User: A phenylalanine near the end of Protein S100 puts a large aromatic ring in the site I want a minibinder to cover.

Target sequence: METPLEKALTTMVTTFHKYSGREGSKLTLSRKELKELIKEELHLGEMKENSIDHLMRSLDKNSDQEIDFKEYSVFLSTLCMAYNDFFLEDSK

Starting binder: SLPLLSEKKLRGRFERLVASFERLARALEAMPASSLDEADVLVMALGYRVVFQVTVEMAAPKHRRIVERYGRRFDRAEDRILRKLDEIKAQ

Predicted starting complex, target first:
Amino acid sequence: METPLEKALTTMVTTFHKYSGREGSKLTLSRKELKELIKEELHLGEMKENSIDHLMRSLDKNSDQEIDFKEYSVFLSTLCMAYNDFFLEDSK
Amino acid sequence: SLPLLSEKKLRGRFERLVASFERLARALEAMPASSLDEADVLVMALGYRVVFQVTVEMAAPKHRRIVERYGRRFDRAEDRILRKLDEIKAQ
């Protein structure tokens, strides 16, 4: 039986492939696909274009304008850390 | 779902969050771009955006104008930080 944590991990993987499969390489996210993923899945409000540009640069280590699954995982970890900081601040 | 906040609690949470973000923008502007790491600055800014959106979700529809006013302050501080990120990139 899948635990809630295992389901969360599966969701992270399936979400990546939902968007990476739309155009170009099915193994990476383009800038457009990353933008769509953020807009549809994360509800971070209206992110500005230069915020997305900085995010792409921060994640895209080989400068090919594509985000592989490892880089996407780092991004999700960054968001997890932000949520954790919120819980710690709220609990004080 | 998140509980809805009273007007007083909503304003208090927004003020603390947005004032802190404005202080971050000022602090970053005072530092040489060469002393800053782009990823570190971006992570901090993303954190504020996450908490801002959580706070927005705790606002009842009748408090829309409060959300909009703090949103404009948030956006201005974010613009200042993005300009700093552009400076860091230009190095």

How should I judge mutations to this binder?

Expert: Compare each variant with the running best, initially the starting binder. All structures and binding outcomes here are computed, with no experimental measurement behind them.

User: What does Gln53Leu do to the interaction with the target?

Expert: It is predicted to loosen it. The position is in the binder's second helix, but neither the start nor this variant is placed reliably on the target, so contacts cannot explain the loss.

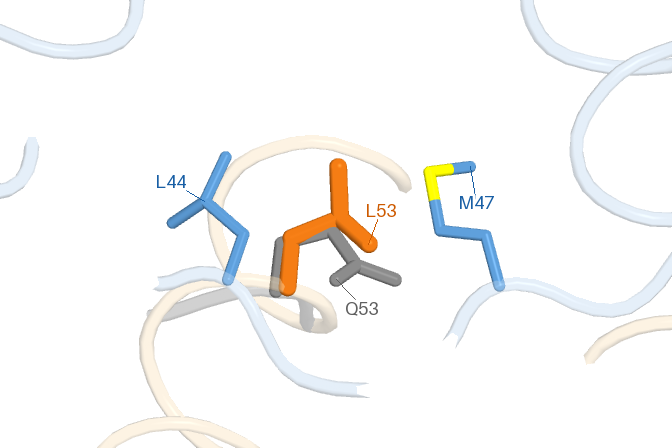
Gln53Leu, with the old binder overlaid on the new pose: old side chain gray, new one orange, and target Leu44 and Met47 blue. The close-ups each come from a single predicted structure, whose polar contacts are dashed; the discussion ignores those that don't recur across predictions.

User: If Leu82Val were built, would it beat the running best?

Expert: Probably not; it is expected to fall short. Valine is smaller and generally less suited to a helix, here the third, but the binding geometry remains uncertain.

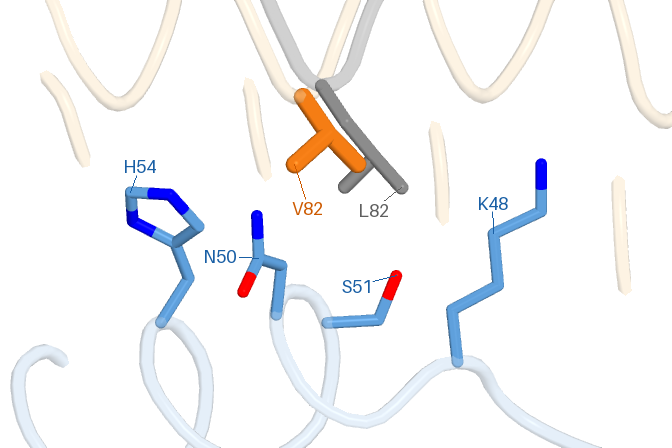
Leu82Val beside target Lys48, Asn50, Ser51 and His54.

User: After Glu78Asp, how well does the binder bind?

Expert: Less well than before, by prediction. This third-helix side chain keeps its charge and shortens, with no dependable model of the complex to show why that matters.

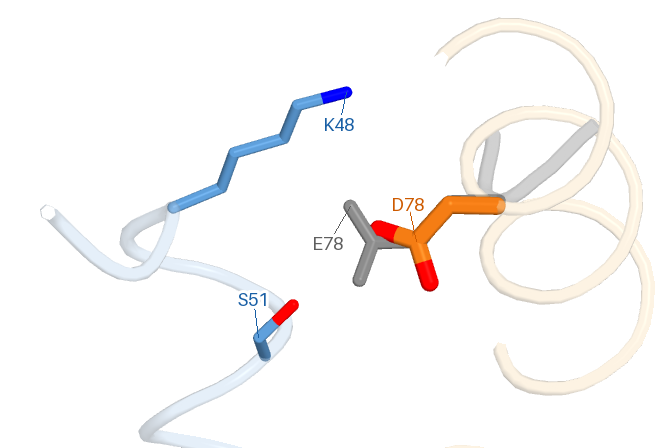
Glu78Asp with target Lys48 and Ser51.

User: Is the binder improved by Lys9Glu?

Expert: It appears not; predicted binding hardly changes. Reversing this first-helix charge leaves the placement unresolved, and the start remains the running best.

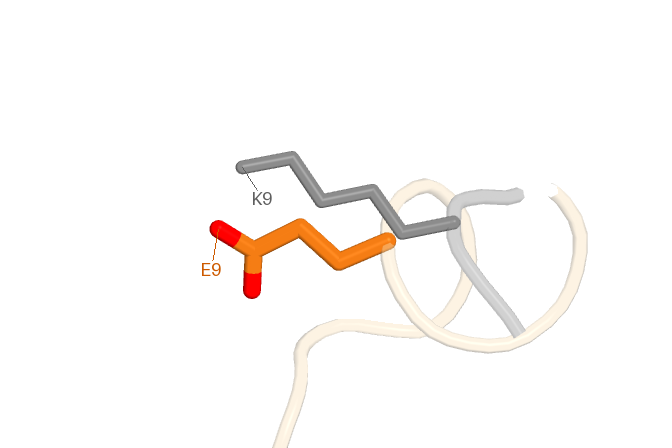
Lys9Glu, with no target residue near enough to draw.

User: What does Leu42Met do to the interaction?

Expert: It tightens it greatly in the prediction. The binder now takes a definite position, with Met42 in its second helix resting against target His54, Leu55 and Ser58. Methionine's flexible, unbranched chain may fit this helical surface better than forked leucine. The mutation is carried forward.

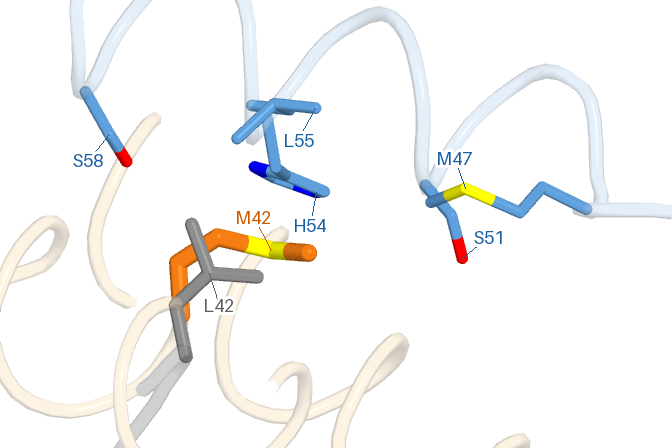
Leu42Met among target Met47, Ser51, His54, Leu55 and Ser58.

User: Would an Arg16Met variant beat that running best?

Expert: Probably not; its computed binding is weaker. Arg16, in the binder's first helix, forms a salt bridge with target Glu89, whereas uncharged methionine only grazes that residue.

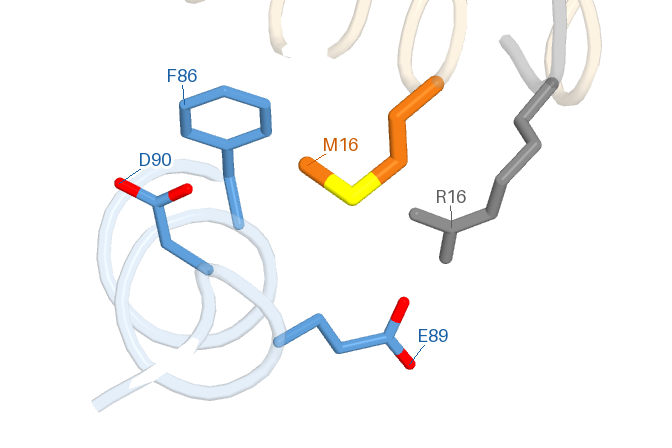
Arg16Met near target Phe86, Glu89 and Asp90.

User: How well does it bind after Arg16Asn instead?

Expert: About as well as the running best, the prediction says. Asparagine makes no lasting target contact, and binder Gln53 leaves target His43. The salt bridge disappears here too, so its loss alone seems not to explain methionine's result.

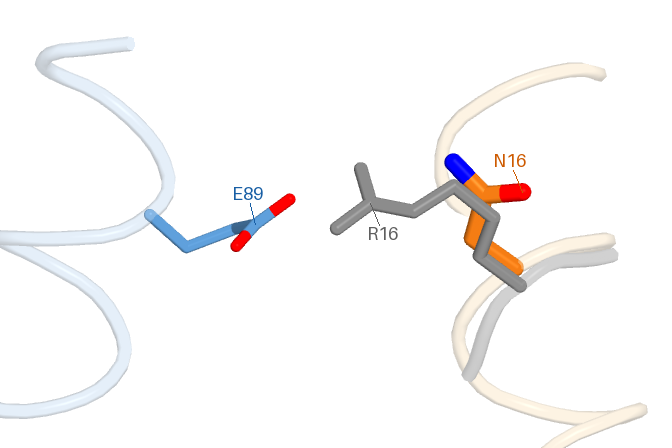
Arg16Asn with target Glu89.

User: Does Arg13Ala improve the binder?

Expert: It appears not; predicted binding worsens sharply. Arg13, also in the first helix, lies against target Phe86 and forms a salt bridge with Asp90. With alanine, the binder has no reliable placement, suggesting that arginine's reach and charge help anchor it.

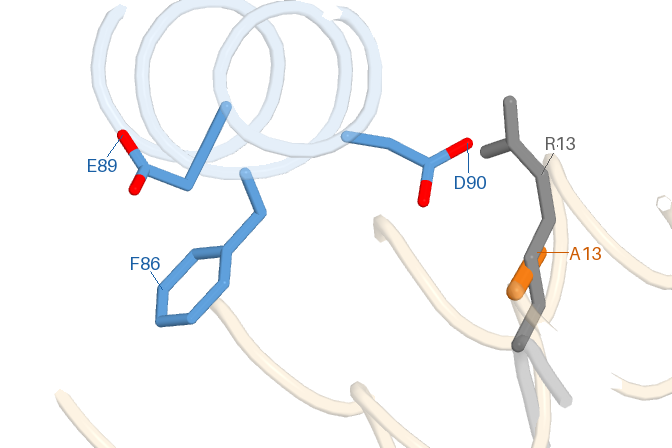
Arg13Ala beside target Phe86, Glu89 and Asp90.

User: What does Arg16Ala do to the interaction?

Expert: Nothing notable; the modelled interaction holds. Alanine gives up the bridge to target Glu89 and makes no steady contact in its place, again suggesting that the bridge is dispensable.

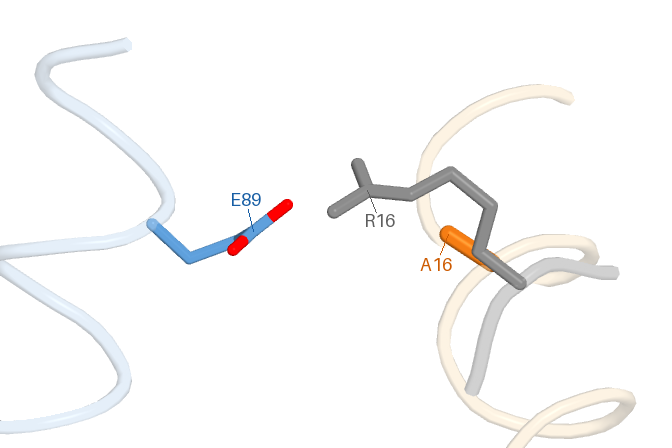
Arg16Ala with target Glu89.

User: Assuming Met42Lys were built, would it outdo the running best?

Expert: Probably not; it is predicted to fall far short. Methionine's fit against target His54, Leu55 and Ser58 gives way to an uncertain complex. Lysine is also long and flexible, but burying its charge there is probably costly.

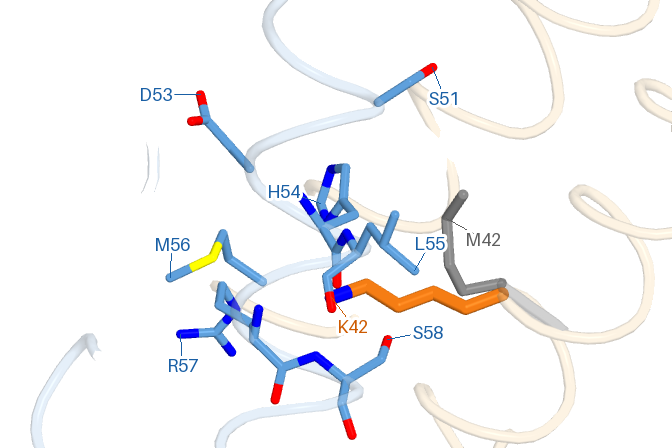
Met42Lys overlaid on the earlier design's pose, with target residues including His54, Leu55 and Ser58.

User: How is binding after Leu82Glu?

Expert: It is expected to be weaker. In the running best, Leu82 touches target Lys48, Asn50 and Ser51. Glutamate hydrogen-bonds to Ser51's side chain and backbone, but binder Asp75 and Glu78 lose their links to target Lys48, and binder Gln53 leaves target His43. The new bonds apparently fail to compensate.

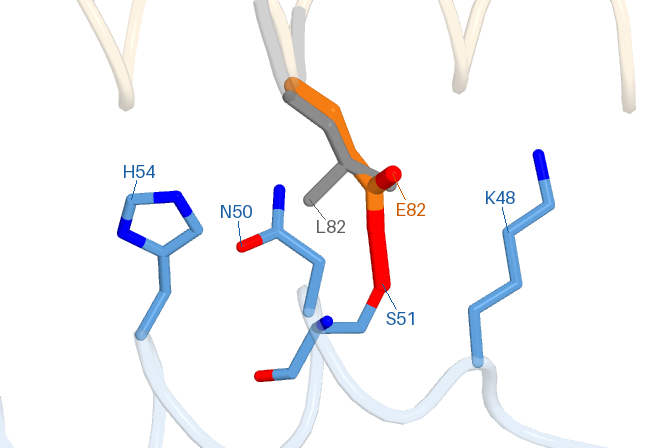
Leu82Glu among target Lys48, Asn50, Ser51 and His54.

User: Is Val54Leu an improvement?

Expert: It appears so, with a large predicted gain. Both side chains reach from the second helix to target Tyr83 and Phe86, but longer leucine may fill the space by those rings better. Binder Leu2, Arg13 and Val51 gain contacts with target Phe86, Glu89 and Ala82 respectively, while binder Gln53 and Leu82 lose theirs with His43 and Lys48. The running best becomes Leu42Met+Val54Leu.

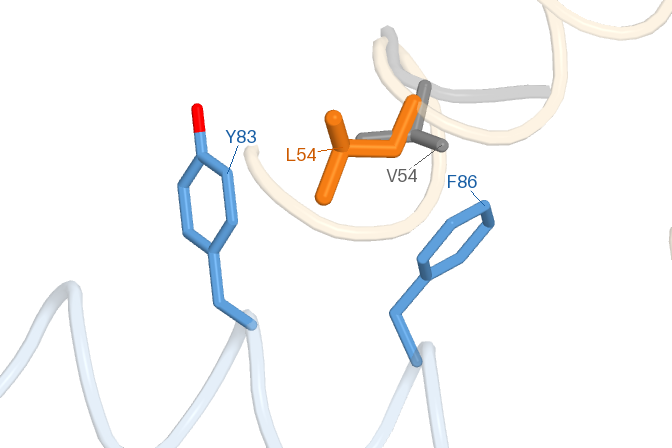
Val54Leu beside target Tyr83 and Phe86.

User: What does Ala39Leu do to the interaction?

Expert: It loosens it greatly in the model. Either residue meets target Ser58 from the second helix, but binder Leu46 now touches target Thr78 while binder Val51 parts from Ala82. The extra bulk may shift the helix at a point of close approach.

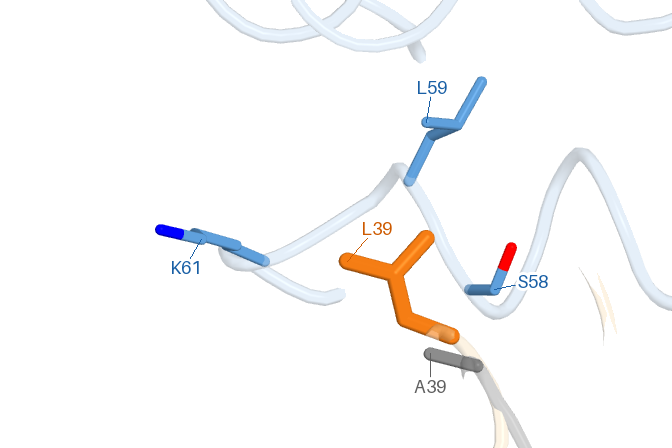
Ala39Leu near target Ser58, Leu59 and Lys61.

User: Would Leu85Asn beat the running best?

Expert: Probably not; predicted binding is far weaker. This third-helix position still touches target His54, as binder Glu38 now does, but binder Met42 loses target Ser58 and binder Lys89 loses His54. Leucine's larger nonpolar surface may support the neighbouring packing in a way asparagine cannot.

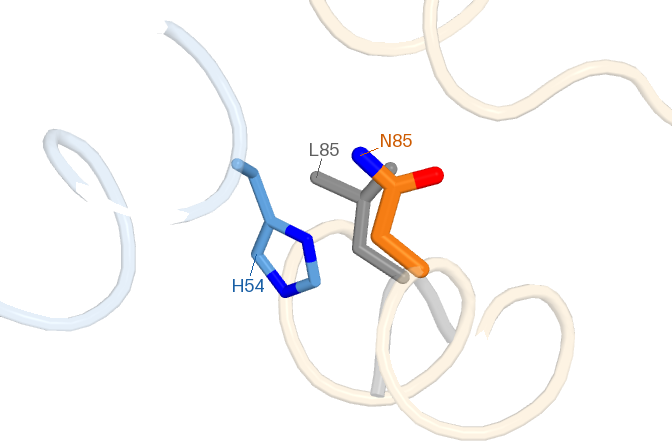
Leu85Asn with target His54.

User: After Val43Phe, how well does it bind?

Expert: Better than before, by prediction. Valine in the second helix reaches only target Thr78, while phenylalanine also reaches Ser58 and Leu59, plausibly filling a gap between target helices. It joins the running best.

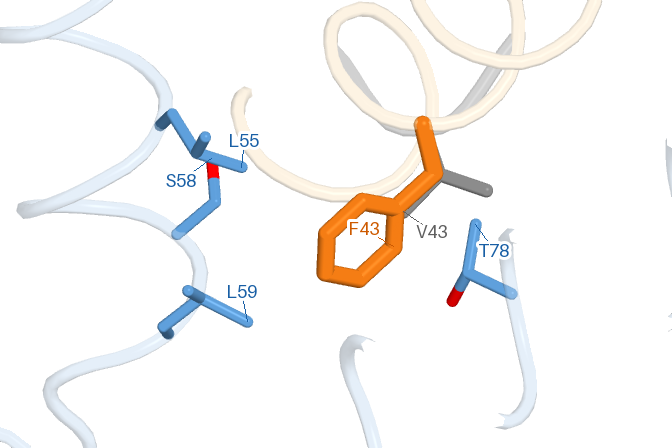
Val43Phe among target Leu55, Ser58, Leu59 and Thr78.

User: Is the binder improved by Lys89Ala?

Expert: It appears not; computed binding stays about level. Lysine in the third helix lies along target His54 and Arg57, which alanine merely brushes, so those contacts seem to add little. Lysine stays.

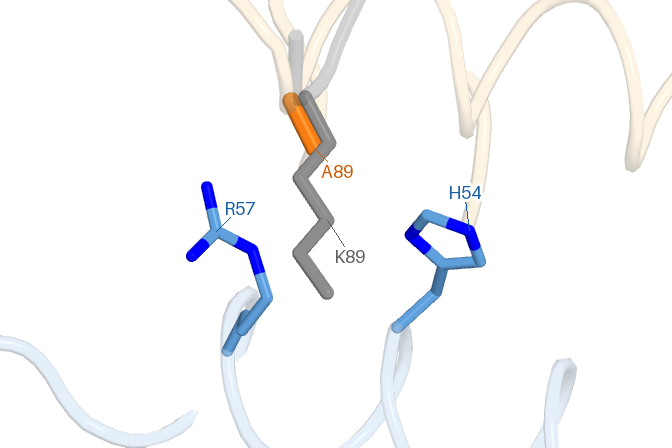
Lys89Ala beside target His54 and Arg57.

User: What does Leu54Asp do to the interaction?

Expert: It is predicted to loosen it severely. Aspartate keeps target Tyr83 but loses Phe86, as does binder Leu2, while binder Leu17 and Tyr48 pick up that ring. Binder Arg13 stops resting on target Glu89, and binder Arg16 switches its bridge from Glu89 to Asp90. A short, charged side chain probably suits this aromatic patch poorly.

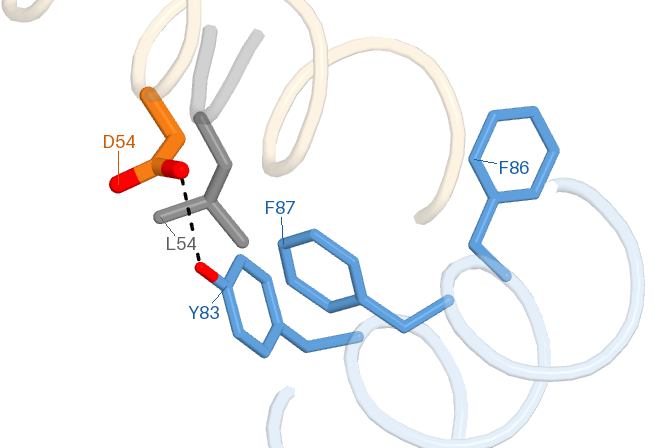
Leu54Asp near target Tyr83, Phe86 and Phe87.

User: If Val51Arg were built, would it beat the running best?

Expert: Probably not; they are predicted to be even. Arginine keeps this second-helix position's contacts with target Ala82 and Phe86 and adds Asp85. Its hydrocarbon stem may stand in for valine. The mutation is not kept.

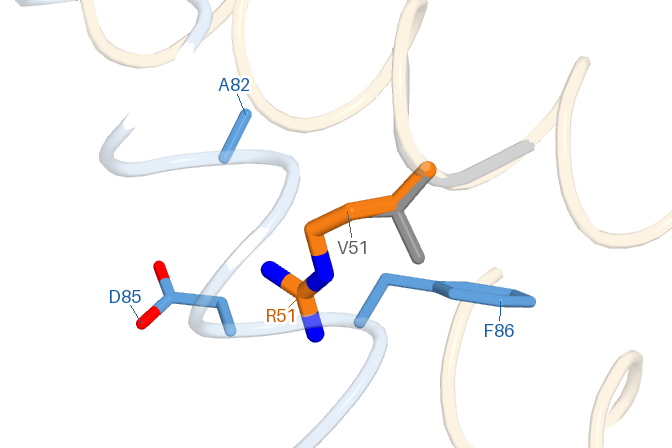
Val51Arg with target Ala82, Asp85 and Phe86.

User: How well does it bind after Asp86Tyr?

Expert: Less well, according to the model. The binder's third-helix aspartate hydrogen-bonds to target Asn50 and His54, whereas tyrosine only skims His54. Losing those bonds is the likely cost.

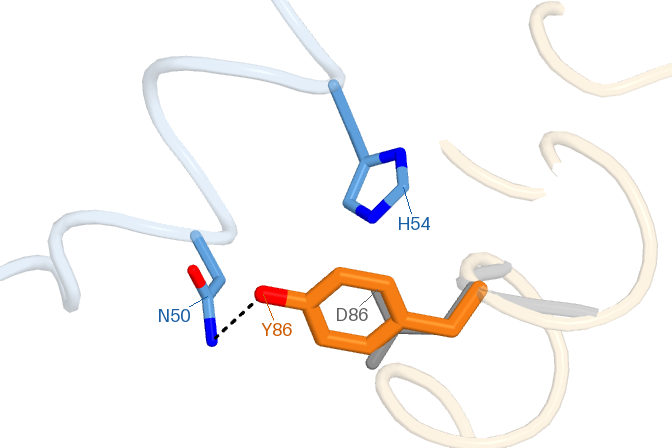
Asp86Tyr beside target Asn50 and His54.

User: Which design comes out best overall?

Expert: Leu42Met+Val43Phe+Val54Leu, which has a confidently modelled interface and is predicted to bind far better than the start.

Its sequence: SLPLLSEKKLRGRFERLVASFERLARALEAMPASSLDEADVMFMALGYRVVFQLTVEMAAPKHRRIVERYGRRFDRAEDRILRKLDEIKAQ

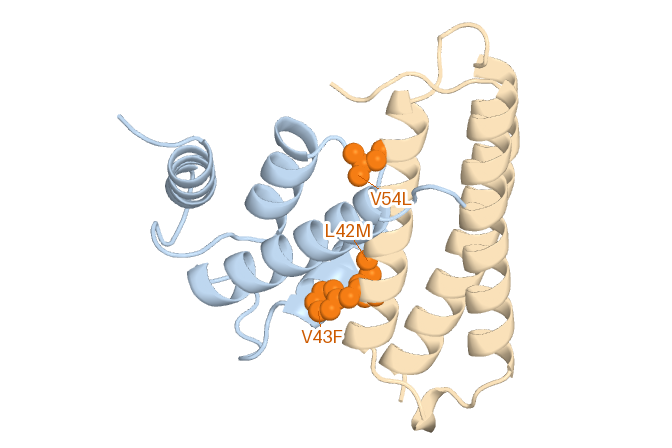
The whole final complex, with the target pale blue, the binder pale orange and the side chains that differ from the start as orange spheres.

User: What does this target want from a binder?

Expert: The predictions favor a closely fitted nonpolar face on the binder's second helix: methionine at 42 against target His54, Leu55 and Ser58, phenylalanine at 43 spanning Ser58, Leu59 and Thr78, and leucine at 54 against Tyr83 and Phe86. Beside them, binder position 39 does better as small alanine.

Around that face, they favor binder Arg13 paired with target Asp90, leucines at binder positions 82 and 85, and binder Asp86 hydrogen-bonded to target Asn50 and His54. They also favor keeping binder Gln53 and Glu78, for reasons that are unclear. There is more freedom at binder position 51, which accepts arginine, at 89, which accepts alanine, and at 16, which accepts alanine or asparagine though not methionine.

Above all, the predictions argue against lysine at 42, aspartate at 54, bulk at 39, a small polar residue at 85, and cutting back the arginine at 13.